Engineer: The target is the lipoate-binding glycine cleavage system H protein from Levilactobacillus: MIDRLETSADALWLTPQAPGIVRLGFADNGRELVGPVKHLTWQTQTGRVNLGDPFLMVEGTKETIVLRFPLAGRIKQINPDLVAHPEWLDTHNDARDWMVDLDDE

The starting binder is a nanobody: QVQLVESGGGLVQAEGSLRLSCLVSGDTSDIVLMGWYRQAPGKQREFVARITSSGNIKYADSVRGRFTISKDNSKKTLYLQMGSLQPEDTAVYYCRLEGRDSYWGQGTQVTVSS

Modelled complex:
């Protein structure tokens, strides 16, 4: 299991969605690290969070990583389908491999 | 394509100060996070400081109160003002921008002698 802030940051992409809203998703560095994704466990799904708070444990065939927030904010929504569809993180489909929308208040 | 060039490193005595600069070129419209990392010999790269596009700032505990991150959007430059430097601050310092893609500078050496 890998649980380092820099490694988590490399595994994420970030996109602006609206003024003050940032979408977090799964990046290719994360896919390379964990291999095909087997299981996902949400650590934090709602509320206000700080830099470094855990939000998703990603278990792949090669490695397990804990993803941590790269910035502070308030969780606006999570991708509700990911636990039932962990394999969506293996795709390059932004409609499927997004994880959290965060309001950076 | 975004390119990052650090400058301002050098040799300084303990308790001294340095100001690092990171000049940014290219399209930064998708950038959400701007920050500084450092890597000491034989160690893994570690987080130092971060500022968001909205201006929110965080520091590593080891540098809080001694270092200040800032940005100047008109000059497209990210800064790290380092004060009260100690030998353990010796490292190569990298700027990083994060958004849809992540970008690293080449690094600038900071050496703090006792």
């Amino acid at each position: 299991m890998i649980d380092r802030l820099e490694t988590s940051a490399d595994a994420l992409w970030l996109t602006p969605q609206a003024p003050g809203i940032v979408r977090l998703g799964f990046a290719d560095n994360g896919r390379e690290l964990v291999g095909p994704v087997k299981h996902l466990t949400w650590q934090t799904q709602t509320g206000r969070v700080n830099l470094g708070d855990p939000f998703l444990m990603v278990e792949g065939t090669k490695e397990t990583i804990v993803l941590r927030f790269p910035l502070a904010g308030r969780i606006k929504q999570i991708n509700p389908d990911l636990v039932a569809h962990p394999e969506w993180l293996d795709t390059h489909n932004d409609a499927r491999d997004w994880m959290v929308d965060l309001d950076d208040e | 394509q975004v390119q990052l060039v650090e400058s301002g490193g050098g040799l300084v005595q303990a308790e001294g100060s340095l100001r690092l600069s990171c000049l940014v070129s290219g399209d930064t419209s998708d950038i959400v996070l701007m920050g500084w990392y450092r890597q000491a010999p034989g160690k893994q790269r570690e987080f130092v400081a971060r500022i968001t596009s909205s201006g929110n700032i965080k520091y590593a505990d080891s540098v809080r109160g001694r270092f200040t991150i800032s940005k100047d959007n008109s000059k497209k430059t990210l800064y790290l003002q380092m004060g009260s430097l100690q030998p353990e601050d010796t490292a190569v310092y990298y700027c990083r921008l994060e958004g849809r893609d992540s970008y690293w500078g080449q690094g600038t050496q900071v050496t703090v002698s006792s």

Where do they meet?

Analyst: The nanobody's CDR loops cover a hydrophobic patch formed by target L14, V22, L51, P70 and L71, bordered by acidic D10, D94 and D104. Its framework reaches target R4 and E6. All structures and binding effects here come from computation, not measurement. Numbering runs sequentially along each chain rather than by an antibody scheme, and each step is compared with the parent, the best design so far.

Engineer: What does R100N do in CDR3?

Analyst: Binder R100 lies against target W13 and T15, forms a salt bridge with D94 and shares a backbone hydrogen bond with L14. The swap gives a large predicted loss, with no reliable pose. Short, neutral asparagine probably replaces neither the packing nor the charge pairing.

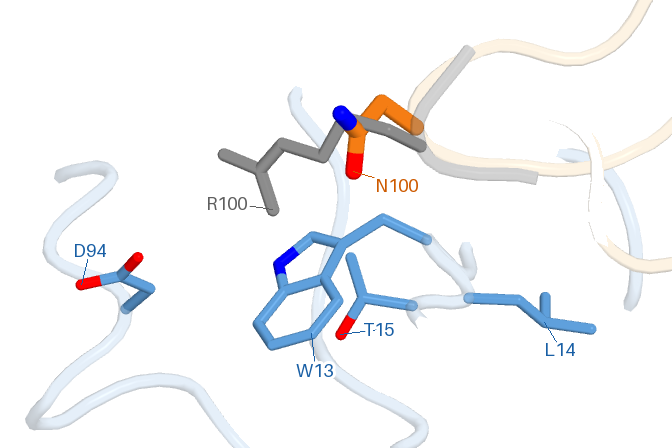
R100N, with the old side chain in gray, the new one in orange, and target W13, L14, T15 and D94 in blue. Throughout, dashed lines are the polar contacts of just the one model drawn; a bond that most other predictions lack is treated as absent in the text.

Engineer: And V32N, in CDR1?

Analyst: The valine rests against target L14 and V22. The predicted loss is large, and the binder's placement becomes uncertain. A polar amide is probably costly to bury among those hydrocarbon side chains.

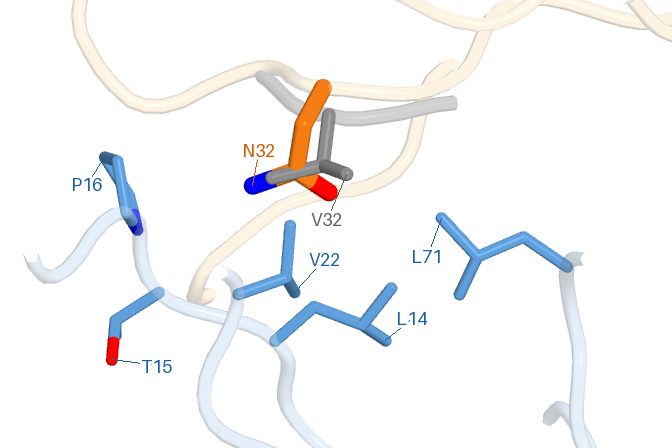
V32N laid onto the parent's pose, beside target L14, P16 and V22.

Engineer: What about R50F and R100E together?

Analyst: Binder R50, in CDR2, touches target L51 and hydrogen-bonds to the P70 backbone, while binder R100 pairs with target D94. This is a predicted loss, without a dependable pose. Glutamate may repel target D94, but this step cannot separate the swaps.

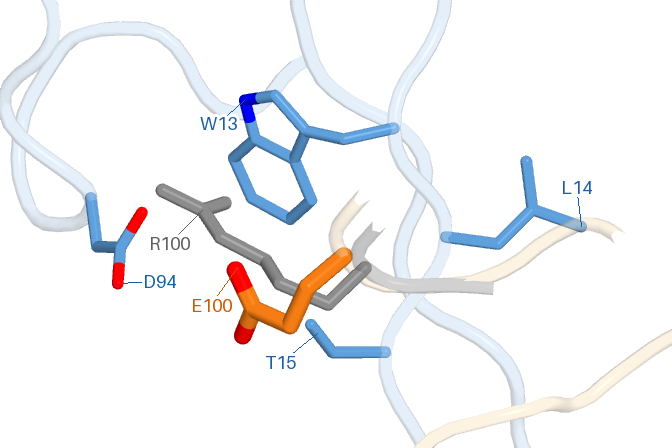
R100E beside target W13, L14, T15 and D94.

Engineer: How does S54Y fare?

Analyst: This CDR2 serine hydrogen-bonds to target D104. Tyrosine brings a predicted loss. No trustworthy pose emerges, though its hydroxyl plausibly sits too far out to keep that bond.

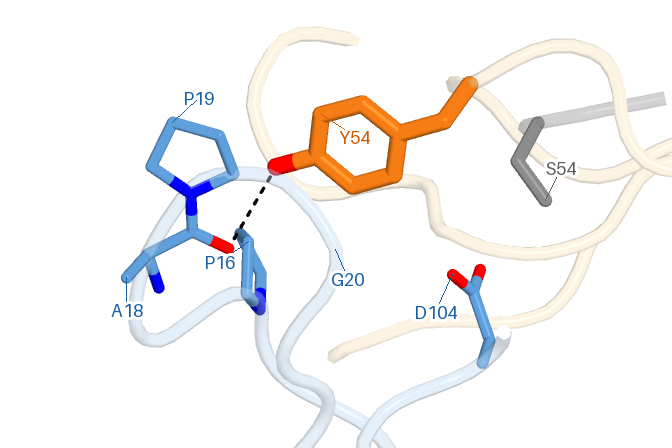
S54Y near target P16, G20 and D104.

Engineer: Suppose S53W comes with S54T.

Analyst: Binder S53 has no consistent partner, and S54 has its bond to target D104. The pair yields a predicted gain and becomes the parent. Tryptophan lies over target P16, G20 and V22 and hydrogen-bonds to D104. Threonine keeps the serine's bond while adding packing there, and binder V32 now reaches target P16. Fuller coverage of the patch probably helps, though neither swap can take sole credit.

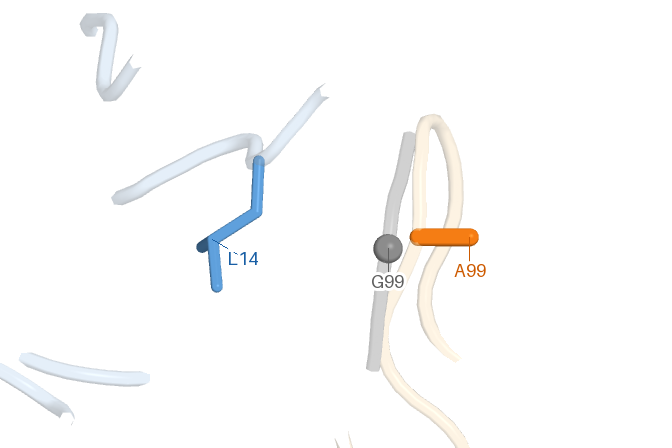
G99A beside target L14.

Engineer: And G99A in CDR3, the step made on the starting design just before that pair?

Analyst: The glycine shares a backbone hydrogen bond with target L14. Alanine causes a large predicted loss, with no settled pose, and is not kept. Its methyl may crowd the closely paired backbones, or the loop may need a shape that only glycine adopts easily. The parent going forward therefore carries just S53W and S54T.

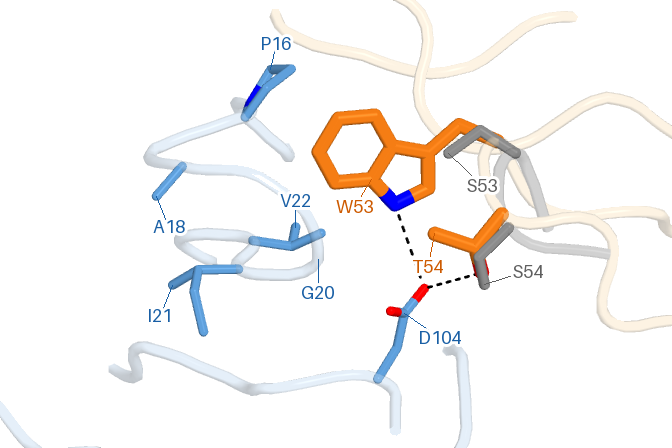
S53W and S54T with target P16, G20, V22 and D104.

Engineer: What happens with V32T?

Analyst: The valine now contacts target L14, P16 and V22. Despite threonine's similar shape, a large loss is predicted, and the pose is unresolved. Together with V32N, this suggests that the spot tolerates polar groups poorly.

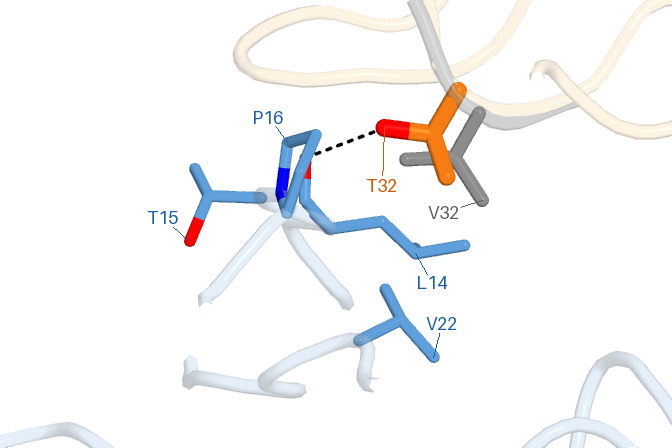
V32T among target L14, T15, P16 and V22.

Engineer: How about R96Q with R100E?

Analyst: These CDR3 arginines form salt bridges with target D10 and D94, respectively. Replacing both produces a large predicted loss. Glutamine only grazes target A9, and glutamate keeps just the backbone bond to target L14. Removing positive charge opposite acidic residues is the likely cause, with each swap's share unknown.

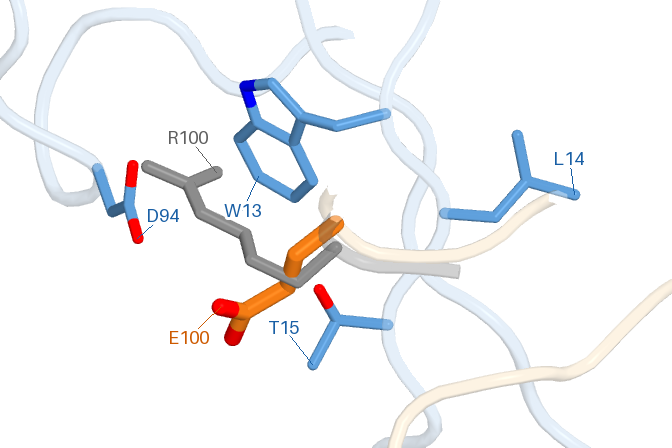
R100E with target W13, L14, T15 and D94.

Engineer: What does T52S do in CDR2?

Analyst: The threonine leans on target L71. Serine gives a predicted gain and joins the parent. It trades that contact for a hydrogen bond to target D104. Binder N56 also gains a bond to that aspartate, and the binder's R45 backbone gains one to target R4. A smaller side chain may let the loop settle more closely.

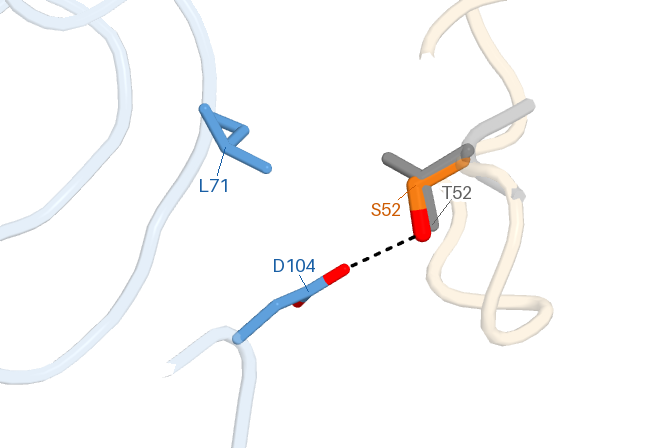
T52S beside target L71 and D104.

Engineer: And W53L combined with R96N?

Analyst: The tryptophan covers target P16, G20 and V22, and the arginine pairs with target D10. The result is a large predicted loss. Leucine merely brushes target D104, asparagine finds no lasting partner, and binder E98 ends up near the like-charged target D10. Lost packing and unfavorable charge could both contribute.

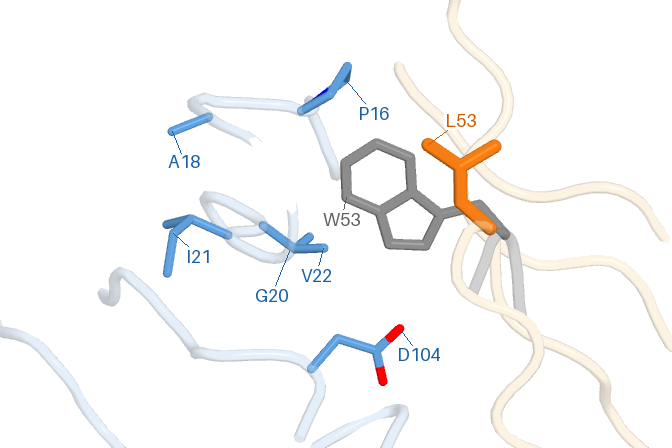
W53L near target P16, G20, V22 and D104.

Engineer: What comes of N56Y?

Analyst: This CDR2 asparagine hydrogen-bonds to target D104. The step shows a large predicted loss. Tyrosine lies against target D104 and E105 without that bond, and the binder loses its Y37 contact with target E6 and its R45 bond to target R4. A ring seems a poor substitute for a compact hydrogen-bond donor at this acidic edge.

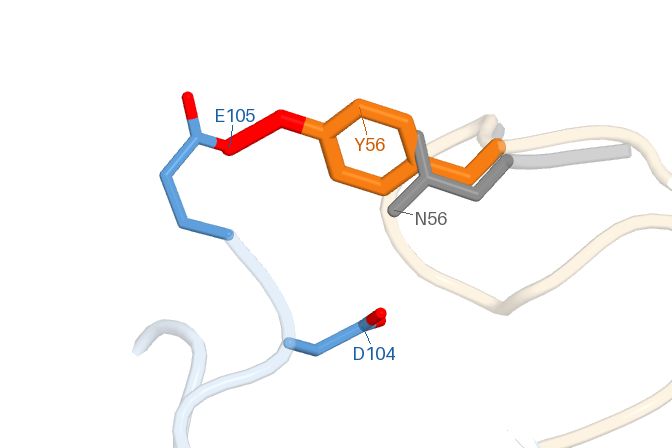
N56Y next to target D104 and E105.

Engineer: How does S52K compare?

Analyst: The serine hydrogen-bonds to target D104. Lysine leads to a large predicted loss, even though it forms a salt bridge with that aspartate and touches target L71. Binder L33 loses its contacts with target P70 and L71, so the long side chain probably disturbs packing that is worth more than the new charge pair.

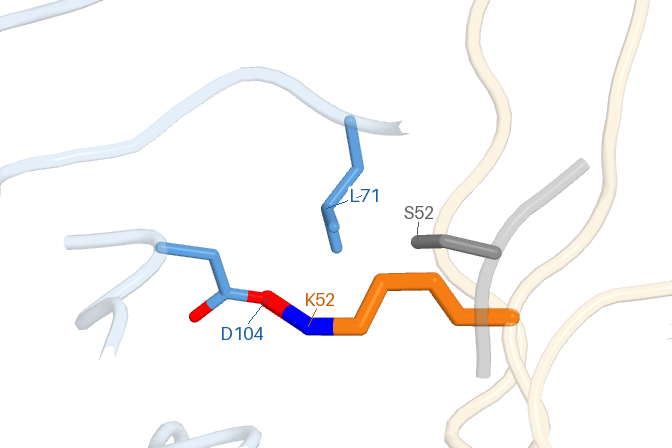
S52K with target L71 and D104.

Engineer: What if T54S restores the original serine?

Analyst: The threonine both hydrogen-bonds to target D104 and nestles against it. Reverting is a large predicted loss. Serine keeps the bond but not the packing, and the binder's F47 backbone loses a bond to target E6. Threonine's methyl may provide a fit that serine is too small, and tyrosine too bulky, to match.

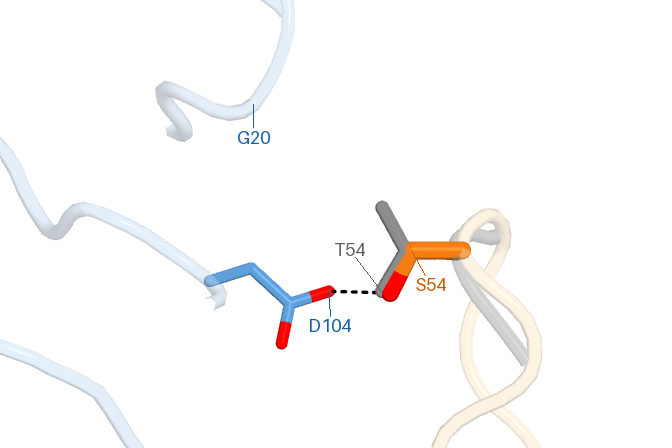
T54S near target G20 and D104.

Engineer: And N56P?

Analyst: The asparagine again starts with its bond to target D104. A large predicted loss follows. Proline makes no persistent contact, and several framework contacts with target R4 and E6 disappear. It cannot donate a hydrogen bond and may also distort the loop.

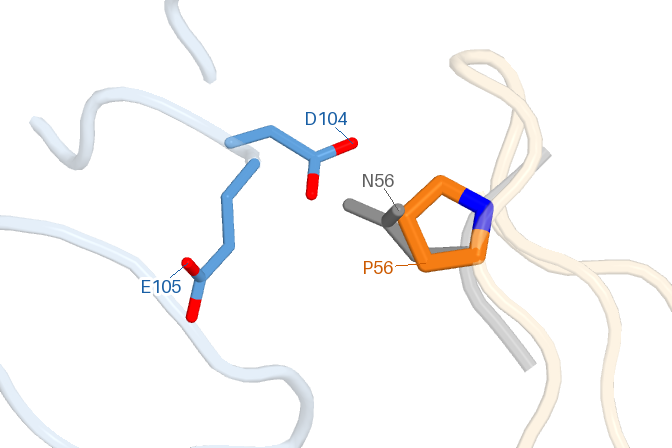
N56P beside target D104 and E105.

Engineer: What does R50F do by itself?

Analyst: In this parent the arginine touches target L51 and L71 and bonds to the P70 backbone. Phenylalanine delivers a large predicted gain and is carried forward. Its ring sits against all three, and binder W53 extends to target I21. This hydrophobic patch probably suits a nonpolar ring better than a partly buried charge, even at the cost of a hydrogen bond.

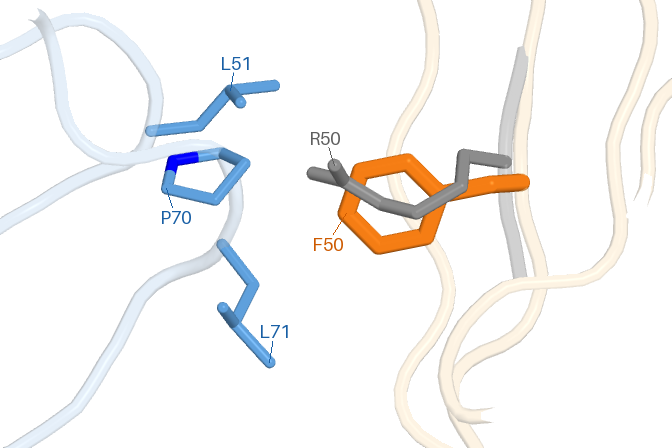
R50F among target L51, P70 and L71.

Engineer: How about S52H?

Analyst: The serine now only skims target D104. Even so, histidine brings a large predicted loss and leaves the pose undetermined. With serine also favored over threonine and lysine, the likeliest reading is that there is little room here.

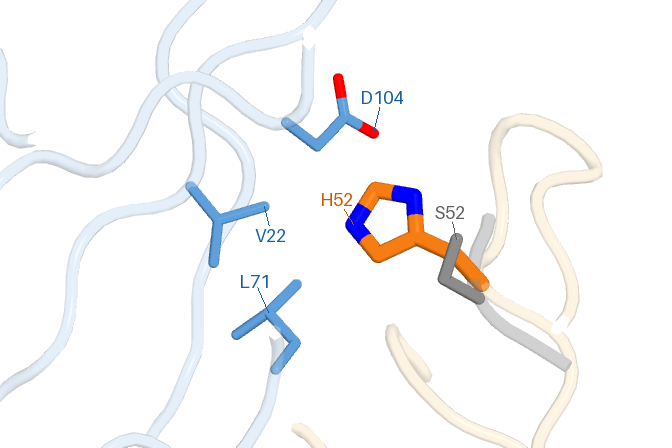
S52H near target V22, L71 and D104.

Engineer: What about W53F together with N56F?

Analyst: The tryptophan spans target P16, G20, I21 and V22 and hydrogen-bonds to D104, whose backbone bonds to the binder's asparagine. The predicted loss is large. Binder F53 retains only target P16, while binder F56 hardly reaches target D104 and E105. Reduced coverage and missing hydrogen-bond donors probably both matter, but the swaps are not isolated.

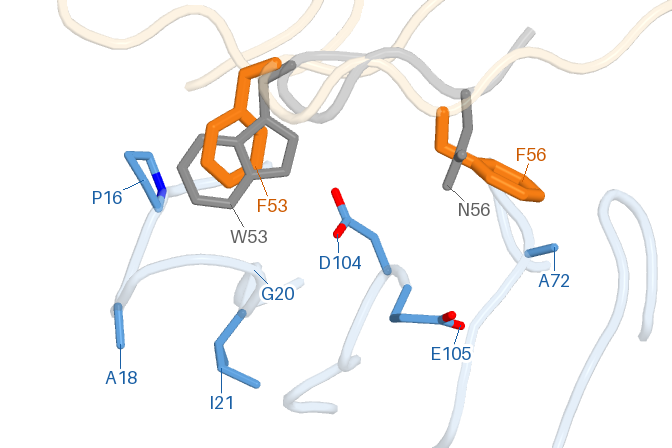
W53F and N56F with target P16, G20, I21, D104 and E105.

Engineer: And R100E alone?

Analyst: The arginine still meets target W13, T15, D94 and the L14 backbone. Reversing its charge gives a large predicted loss and no credible pose, probably through lost packing and repulsion from target D94. This suggests that R100E masked the benefit of R50F when they came together, although the parent differed then.

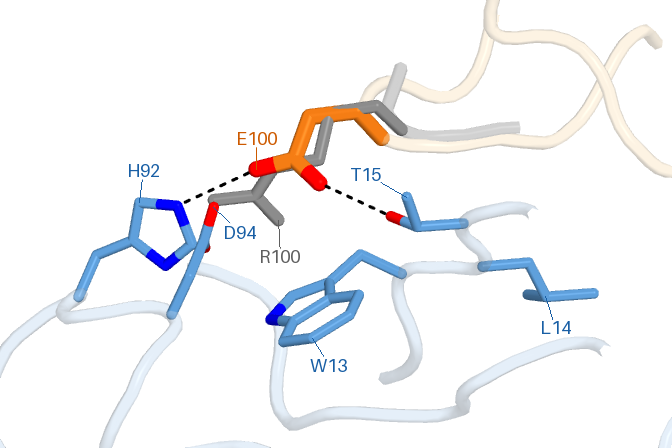
R100E beside target W13, T15, H92 and D94.

Engineer: Which design comes out best overall?

Analyst: The one carrying R50F, T52S, S53W and S54T, which shows a large predicted gain over the start and a confidently modelled interface. Its sequence is: QVQLVESGGGLVQAEGSLRLSCLVSGDTSDIVLMGWYRQAPGKQREFVAFISWTGNIKYADSVRGRFTISKDNSKKTLYLQMGSLQPEDTAVYYCRLEGRDSYWGQGTQVTVSS

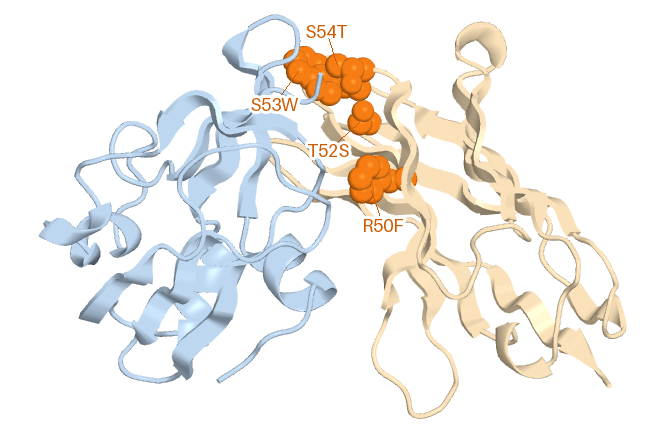
The whole final complex, with the target in pale blue, the binder in pale orange and the side chains that differ from the start as orange spheres.

Engineer: So what does this target want from a binder?

Analyst: The predictions favor a nonpolar center. Binder V32 and L33 meet the surface around target L14, binder F50 covers target L51, P70 and L71, and the broad ring of binder W53 spans target P16 and G20 through V22. Near target D104, they favor compact polar residues on the binder: a small serine at 52, threonine at 54 and asparagine at 56.

In CDR3, they favor arginines at 96 and 100, facing target D10 and D94, and glycine at 99 for backbone pairing with target L14. The framework adds support through binder Y37, Q44, R45 and F47 at target R4 and E6.

The binder swaps to avoid are those that put polarity at 32, bulk at 52, 54 or 99, a ring at 56, or a short neutral or acidic side chain at 100. Even a new salt bridge is not expected to help if it comes at the expense of the hydrophobic packing.